The target is UPF0102 protein SCL_0513, from Pseudomonadota.

Target sequence: MRNPRDNLNRGREAEERACRHLQRQGLALTQRNYRSPFGEIDLVMQERNTLVFVEVRYRARPDFGSAAETVDTRKQARLRATAEHYRQNTPQASKKACRFDIVAITGDGEDGDFRWLRDVF

Starting nanobody (VHH), numbered sequentially along the chain rather than by an antibody scheme: QVQLQESGGGLVQAGGSLRLSCAASGSSISDYIMDWDRQAPGKQRELVATISREGATLYADSVKGRFTISRDNAKNTVYLQMNSLKPEDTAVYYCNADKNLNLSNDGDYWGQGTQVTVSS

Structure prediction before any mutation:
Amino acid sequence: MRNPRDNLNRGREAEERACRHLQRQGLALTQRNYRSPFGEIDLVMQERNTLVFVEVRYRARPDFGSAAETVDTRKQARLRATAEHYRQNTPQASKKACRFDIVAITGDGEDGDFRWLRDVF
Amino acid sequence: QVQLQESGGGLVQAGGSLRLSCAASGSSISDYIMDWDRQAPGKQRELVATISREGATLYADSVKGRFTISRDNAKNTVYLQMNSLKPEDTAVYYCNADKNLNLSNDGDYWGQGTQVTVSS
Repeated sequence: MRNPRDNLNRGREAEERACRHLQRQGLALTQRNYRSPFGEIDLVMQERNTLVFVEVRYRARPDFGSAAETVDTRKQARLRATAEHYRQNTPQASKKACRFDIVAITGDGEDGDFRWLRDVF
Repeated sequence: QVQLQESGGGLVQAGGSLRLSCAASGSSISDYIMDWDRQAPGKQRELVATISREGATLYADSVKGRFTISRDNAKNTVYLQMNSLKPEDTAVYYCNADKNLNLSNDGDYWGQGTQVTVSS
């Protein structure tokens, strides 16, 4: 670790890169880092009339197999509770369909590899 | 770092009760969301109950109304009161402490687990 702040900056950069990537795909940003008592959602976005709750994952190197992109059931439950918290506390959000996506970013810079997994639970 | 030690498991007849404890050391649990999870043989680990830093609770549907999670930050301990136990509740129960509120897999801590066996 050359600089303690490099890891924090990489996490924030990954969220920015994911956000820009999804915006180029037609999604609109609604909110960042939404918190509830049970969890946090990295990006809340909208595709047409659907709320899209996004988790951003960063890896310096490719991982083996697709199982690395799974979400354990504990984290799923807390993320679902956080999404419901958002829908109950945001005007008109309870009327919209919703889904959960993962954006996995491998590598650094603008040439990094993006893997967008839609509707993962 | 937080170190977690579960206790209170055992063999109990259906309809009975158990109280699990999770004693923490190394750091105060006051900054952590605390979970009880369980894993039955051949099944994936599943959430049983969560308690937030502020005391808000979340339960799996299968245990709602029967189980109660609580925390005592002064004793650095989390509890799971399990009432009206069923054979389906048989599992190893794990305590978890997590500061991270998102899907990231970094920074959480697990206990070793305690066996709960419910006989008919």

Structures and outcomes here are all computed: each verdict rests on how a structure prediction model scores the interface, not on an assay.

## Trial 1: positions 52, 101 and 103

The swaps are S52→W/L101→Y/L103→K, made on the starting design, which is the current lead. Together they score far below it, a large predicted loss, and the lead stays as it is. In the lead, S52 in CDR2 rests against the target's P37. In CDR3, L101 sits on G39 and pairs backbone to backbone with E40, while L103 nestles among E55, V71, K75 and L79, with its backbone hydrogen-bonding to E55. The model finds no reliable placement for the variant, so its new contacts cannot be read. One likely factor is K103, which would bring a positive charge close to the target's K75 and give up a nonpolar side chain beside V71 and L79. The three swaps came together, so the blame cannot be divided.

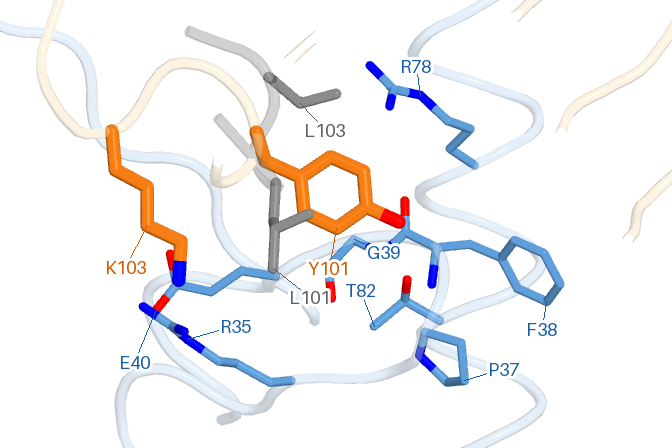
L101→Y and L103→K, with the old side chains in gray, the new ones in orange and target residues including G39, E40 and R78 in blue, the variant laid onto the earlier design's pose. Here and below, any dashes link polar atoms that lie close in one sampled model; some don't hold up in repeat predictions, and the text doesn't count them.

## Trial 2: positions 33, 98, 101 and 103

This trial combines I33→D/D98→G/L101→G/L103→G. It scores far below the current lead, and nothing is carried forward. I33, in CDR1, lies against the target's F38. D98, in CDR3, forms salt bridges with R74, K75 and R78, a strongly basic patch on a target helix. L101 and L103 supply the nonpolar contacts described above. The prediction for the variant is too uncertain to show what replaces them. Glycine has no side chain to offer, so the loss of both leucines and of the D98 charge probably contributes to the predicted loss, though the trial cannot rank the four swaps.

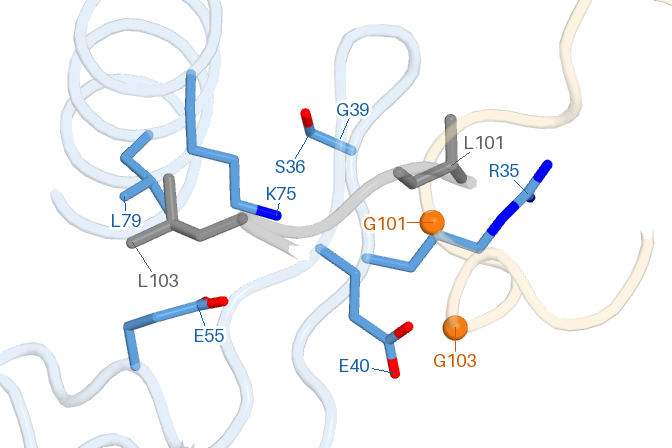
L101→G and L103→G, shown with target residues including G39, E40, E55, K75 and L79.

## Trial 3: positions 52, 96, 101 and 108

Here the swaps are S52→L/N96→S/L101→F/D108→S. The result is another large predicted loss, and the current lead is kept. Two of these CDR3 residues address the target's R74: N96 by a hydrogen bond and D108 by a salt bridge. S52 touches P37, and L101 covers G39. No dependable pose emerges for the variant. A reasonable inference is that D108→S hurts by removing a negative charge that faces R74. Whether F101 or L52 also does harm remains open.

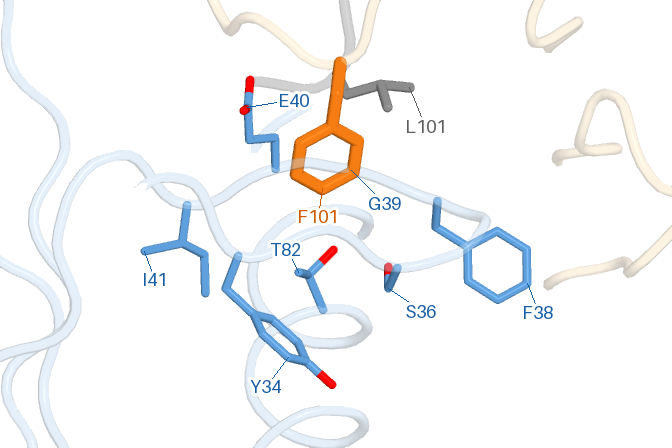
L101→F beside target residues including F38, G39 and E40, the variant laid onto the earlier design's pose.

## Trial 4: positions 33, 103, 105 and 106

The set is I33→L/L103→M/N105→S/D106→E. It scores above the current lead, a plain predicted gain, and all four swaps are carried forward. L33 still covers F38 and now also reaches R78. M103 keeps its backbone hydrogen bond to E55 and its contact with L79; it gives up V71 and K75 but meets F100, I102 and F121, and its backbone pairs with that of D72. S105, where N105 had no steady contact, now rests on D72, while E106 only grazes A67. There are costs too: D35 no longer packs against R74, although its salt bridges remain, and D108 now lies near the like-charged D72. The gain may owe something to M103, whose long nonpolar side chain suits a pocket lined by F100, I102 and F121. No variant isolates it from the other three.

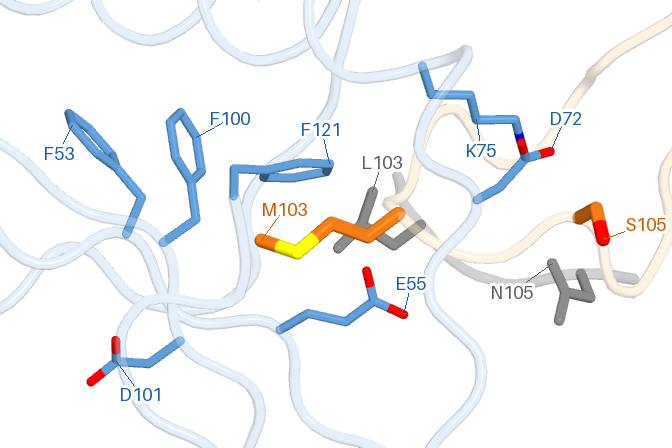
L103→M and N105→S, with target residues including E55, D72, F100 and F121.

## Trial 5: positions 33, 52, 54 and 105

On the new lead, the swaps are L33→P/S52→W/E54→D/S105→T. They score far below it, and none is kept. L33 had been covering F38 and R78, S52 touching P37, and S105 resting on D72; E54, in CDR2, had only a faint contact with P37. The variant's pose is not trustworthy enough to say where these residues end up. Size offers a tentative reason: tryptophan is far bulkier than the serine it replaces at 52, and P33 is smaller than leucine beside F38. The mild changes at 54 and 105 cannot be judged from this trial.

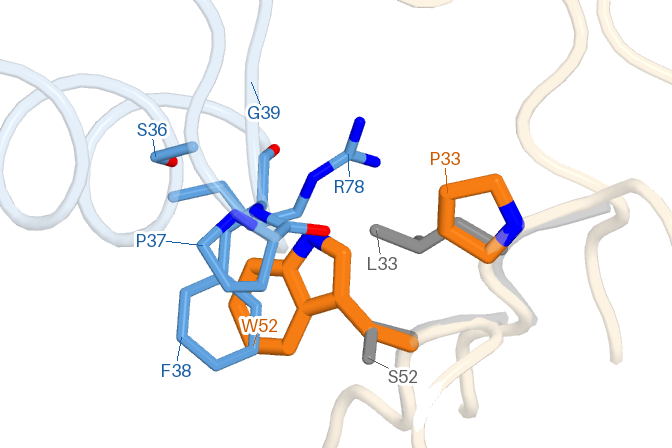
S52→W and L33→P near target residues P37, F38 and R78, the variant laid onto the earlier design's pose.

## Trial 6: positions 33, 56 and 108

The trial tests L33→I/A56→L/D108→W. A large predicted loss follows, and the current lead stands. This time the pose can be read, and much of it looks healthy. I33 keeps both F38 and R78, and L56, in CDR2, holds F38 and adds P37. The clear difference is at 108, where the aspartate had salt bridges with R74 and K75 and tryptophan merely packs against R74. D98 also loses its salt bridge with K75. The likeliest reading is that lost negative charge opposite the basic helix outweighs the added nonpolar contact, although the three swaps were not tested apart.

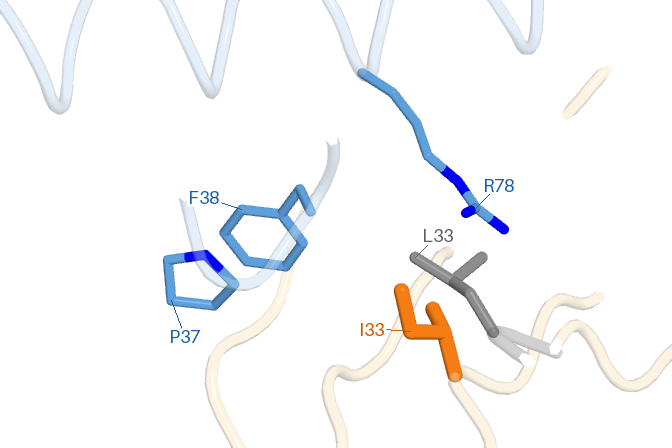
L33→I with target residues P37, F38 and R78.

## Trial 7: positions 58, 96 and 101

The swaps are L58→R/N96→T/L101→M. Scored against the current lead, the variant comes out above, a plain predicted gain, and all three join the design. R58, in CDR2, stays on F38 and gains A81 while leaving A77 and R78. T96 touches R74 as faintly as N96 did. M101 does more than the leucine: it still covers G39 and pairs with the backbone of E40, and it now also packs against F38 and E40. S52 picks up F38 as well. The longer nonpolar side chain of M101 plausibly accounts for its wider contact, but R58 and T96 arrived with it, so the credit is shared.

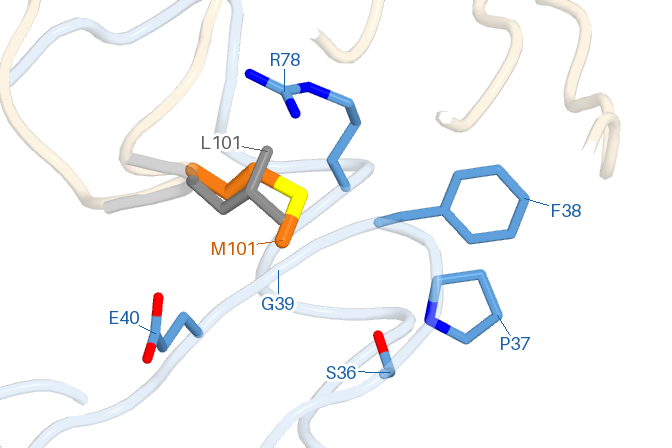
L101→M with target residues including F38, G39, E40 and R78.

## Trial 8: positions 56, 57, 96 and 104

The swaps are A56→W/T57→S/T96→D/S104→F. Despite several new contacts, the variant scores far below the current lead and is dropped. W56 covers P37 as well as F38, D96 forms a salt bridge with R74, and F104 spreads over E55, R57, V71 and I102. S57 behaves like the threonine before it. Against this, the backbone hydrogen bond from residue 104 to K75 disappears, as does the one from M103 to E55, and M101 and N102 each lose a contact. The bulk of F104 may be displacing its neighbors in CDR3. Contact counts alone would have suggested a kinder result.

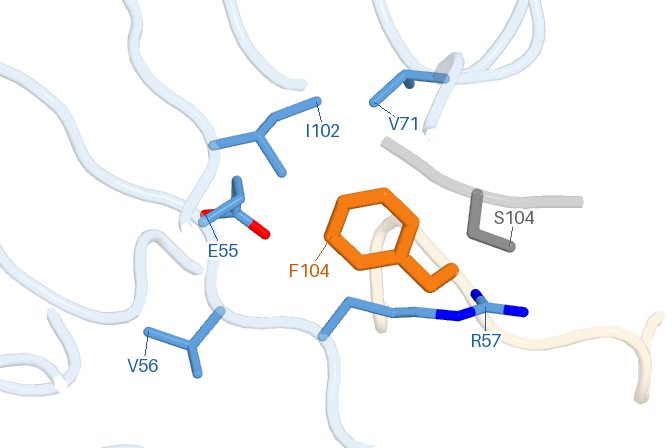
S104→F with target residues E55, V56, R57, V71 and I102.

## Trial 9: positions 52, 58, 98 and 104

This set is S52→T/R58→P/D98→G/S104→G. It scores far below the current lead, which is retained. S52 was touching P37 and F38, R58 was lying on F38 and A81, D98 was bridging to K75 and R78, and the backbone of S104 was hydrogen-bonded to K75. The model gives no firm placement for the replacements. Removing the charge of D98 from a basic surface is a probable contributor, and proline lacks the long side chain that R58 uses, but the trial does not separate them.

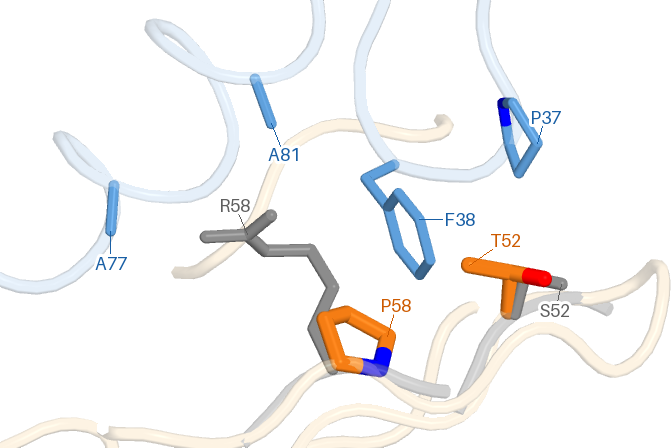
R58→P and S52→T near target residues P37, F38, A77 and A81, the variant laid onto the earlier design's pose.

## Trial 10: positions 35, 98 and 103

The swaps are D35→E/D98→Y/M103→Y. Once more the predicted loss is large, and the current lead is unchanged. D35, in CDR1, forms salt bridges with R74 and R78; E35 would keep the charge on a longer side chain. D98→Y does not keep it, which is the simplest suspect given the salt bridges to K75 and R78. M103→Y also puts an aromatic ring with a polar hydroxyl where methionine met L79, F100, I102 and F121. With the pose unresolved, these remain inferences.

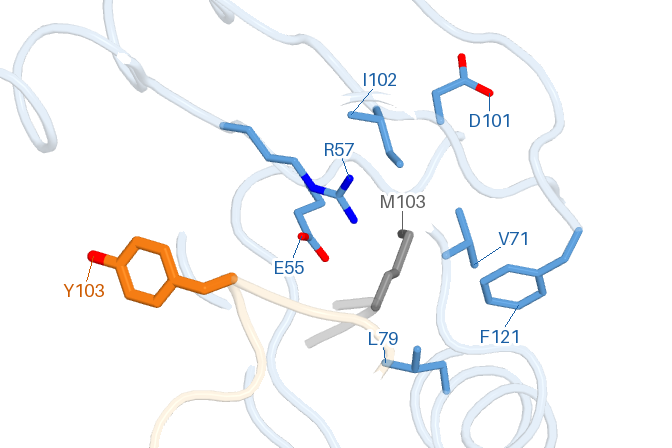
M103→Y among target residues including E55, L79, I102 and F121, the variant laid onto the earlier design's pose.

## Trial 11: positions 33, 96, 100 and 108

L33→M/T96→V/N100→K/D108→Y are combined here, and they score far below the current lead, so none is adopted. M33 holds on to F38 and R78, and V96 packs against R74 more firmly than the threonine did. K100 loses the slight touch N100 had with E40. Y108 packs against R74 but has no salt bridge to R74 or K75. The whole pose also shifts, and D37, L47 and T50 each lose a contact with the target's arginines. As with W108, the missing negative charge is a plausible cause, not a proven one.

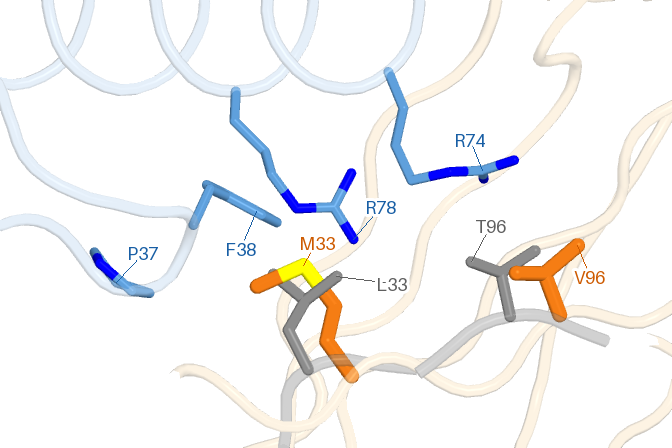
L33→M and T96→V with target residues P37, F38, R74 and R78.

## Trial 12: positions 52, 104 and 105

The trial joins S52→I/S104→R/S105→A. The variant falls far below the current lead in score, and the lead is kept. In the lead, S52 meets P37 and F38, the backbone of S104 hydrogen-bonds to K75, and S105 rests on D72. What the new residues touch is not predicted with any confidence. R104 would carry a positive charge into the neighborhood of K75, and that repulsion may matter. I52 and A105 remain possible contributors.

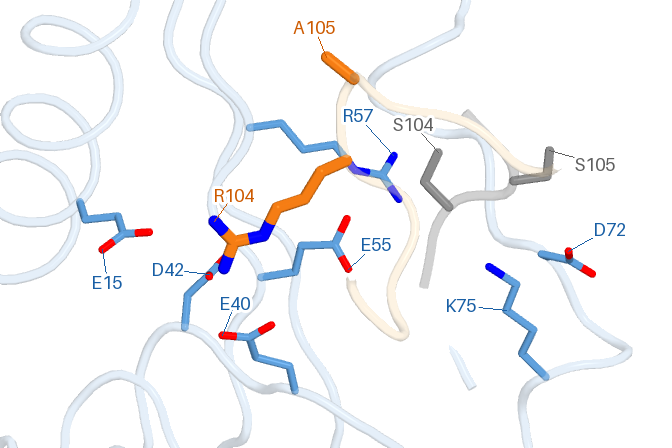
S104→R and S105→A near target residues including E55, D72 and K75, the variant laid onto the earlier design's pose.

## Trial 13: positions 53, 96, 98 and 104

The swaps are R53→K/T96→P/D98→E/S104→I. They bring a large predicted loss, and the current lead carries on. Two of them preserve charge: K53 stays positive near the target's like-charged R35, and E98 stays negative opposite K75 and R78. T96 had only a faint contact with R74, and S104 a backbone hydrogen bond to K75. The old contacts do not explain the size of the drop, and the new pose is too uncertain to help. The trial does warn that a retained charge is no guarantee of a good score.

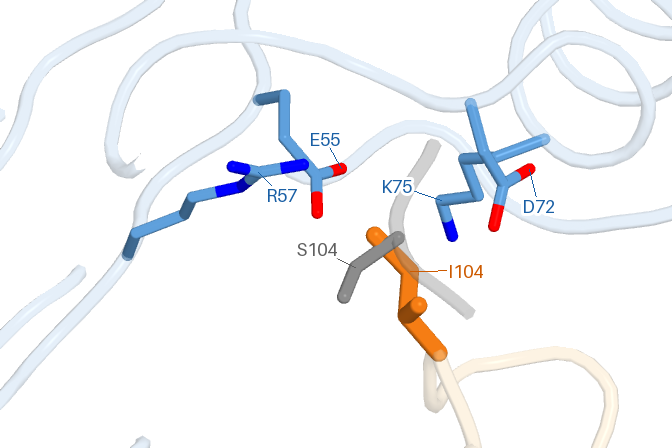
S104→I with target residues E55, R57, D72 and K75.

## Trial 14: positions 100, 102, 103 and 106

All four swaps fall in CDR3: N100→E/N102→D/M103→R/E106→D. The outcome is far below the current lead, and they are discarded. N100 brushes E40, N102 packs against E55, M103 fills its nonpolar pocket, and E106 forms a salt bridge with R59. No reliable new arrangement is predicted. The first two swaps would place negative charges near the target's E40 and E55, so repulsion is a fair guess, while M103→R also exchanges a nonpolar side chain for a charged one.

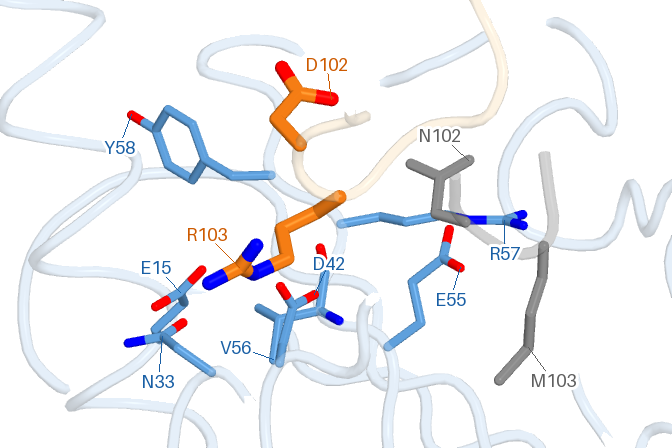
M103→R and N102→D near target residues including E55 and R57, the variant laid onto the earlier design's pose.

## Trial 15: positions 96, 100 and 103

The swaps are T96→W/N100→R/M103→S. They score far below the current lead, and the design is not changed. W96 packs against R74, and R58 finds a new salt bridge with E84. R100, however, has no steady partner, and S103 only grazes E55 and K75, having lost L79, F100, I102, F121 and both backbone links. Serine is small and polar, so it probably cannot replace methionine in this nonpolar setting. D37, L47 and T50 lose contacts too.

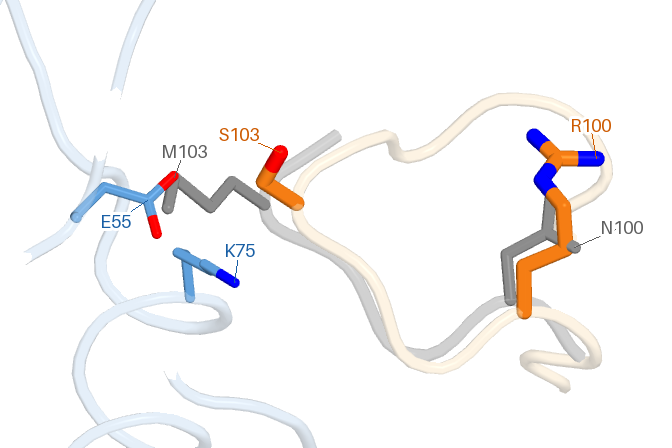
M103→S and N100→R with target residues E55 and K75, the old binder laid onto the new pose.

## Trial 16: positions 33, 58 and 98

This trial makes L33→D/R58→W/D98→Q. It scores far below the current lead, with a large predicted loss, and is set aside. L33 had covered F38 and R78, R58 had lain on F38 and A81, and D98 had bridged to K75 and R78. The variant's own contacts are not resolved. D98→Q keeps a polar side chain but removes its charge, which may well weaken the match to the basic helix; D33 also replaces a nonpolar contact with F38.

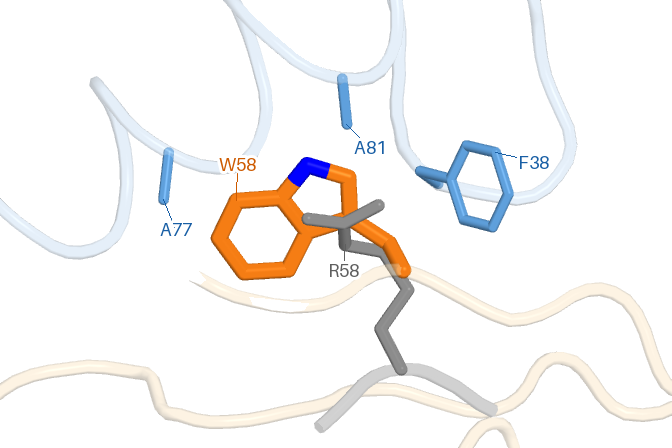
R58→W with target residues F38, A77 and A81.

## The overall best

The best design overall is the one from trial 7. It combines the swaps of trials 4 and 7 and scores far above the starting design.

Final design: QVQLQESGGGLVQAGGSLRLSCAASGSSISDYLMDWDRQAPGKQRELVATISREGATRYADSVKGRFTISRDNAKNTVYLQMNSLKPEDTAVYYCTADKNMNMSSEGDYWGQGTQVTVSS

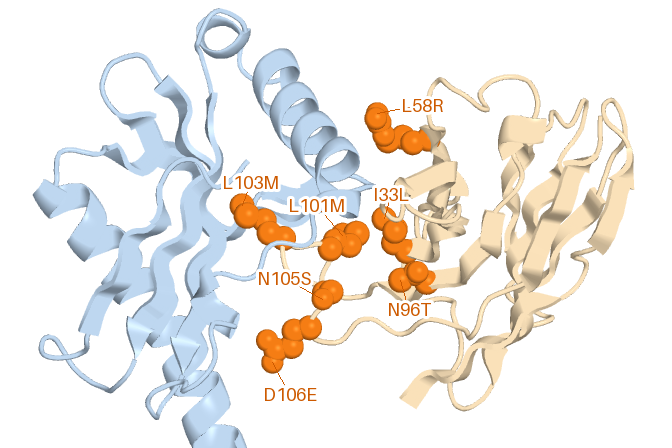
The whole final complex, with the target in pale blue, the binder in pale orange and the side chains that differ from the start as orange spheres.

## What this target wants from a binder

The predictions favor a binder that sets negative charge against the basic helix holding R74, K75 and R78. D35, D37, D98 and D108 do this. Every trial that replaced D108 (with S, W or Y) or D98 (with G, Y, E or Q) scored far lower. Since E98 failed as well, charge alone may not be enough there, though other swaps always came along.

They also favor nonpolar side chains at three places. Position 33 should cover F38, and leucine is the best choice seen. Position 101 should lie along F38, G39 and E40, where methionine is in the best design and Y, G and F appear only in losing sets. Position 103 should fill the pocket of L79, F100, I102 and F121; methionine is again preferred, while K, G, Y, R and S all came with large losses.

In CDR2, the safest course is a small residue at 52, where W, L, T and I all accompanied losses, and alanine at 56. Arginine at 58 belongs to the best design, and P and W there do not. In CDR3, serine at 104 is worth keeping, since F, G, R and I all coincided with losses.

What to avoid, on this evidence, is added positive charge near K75, added negative charge near E40 and E55, and bulk chosen only to increase contact. Because no swap was tested alone, each of these lessons is a lean, not a rule.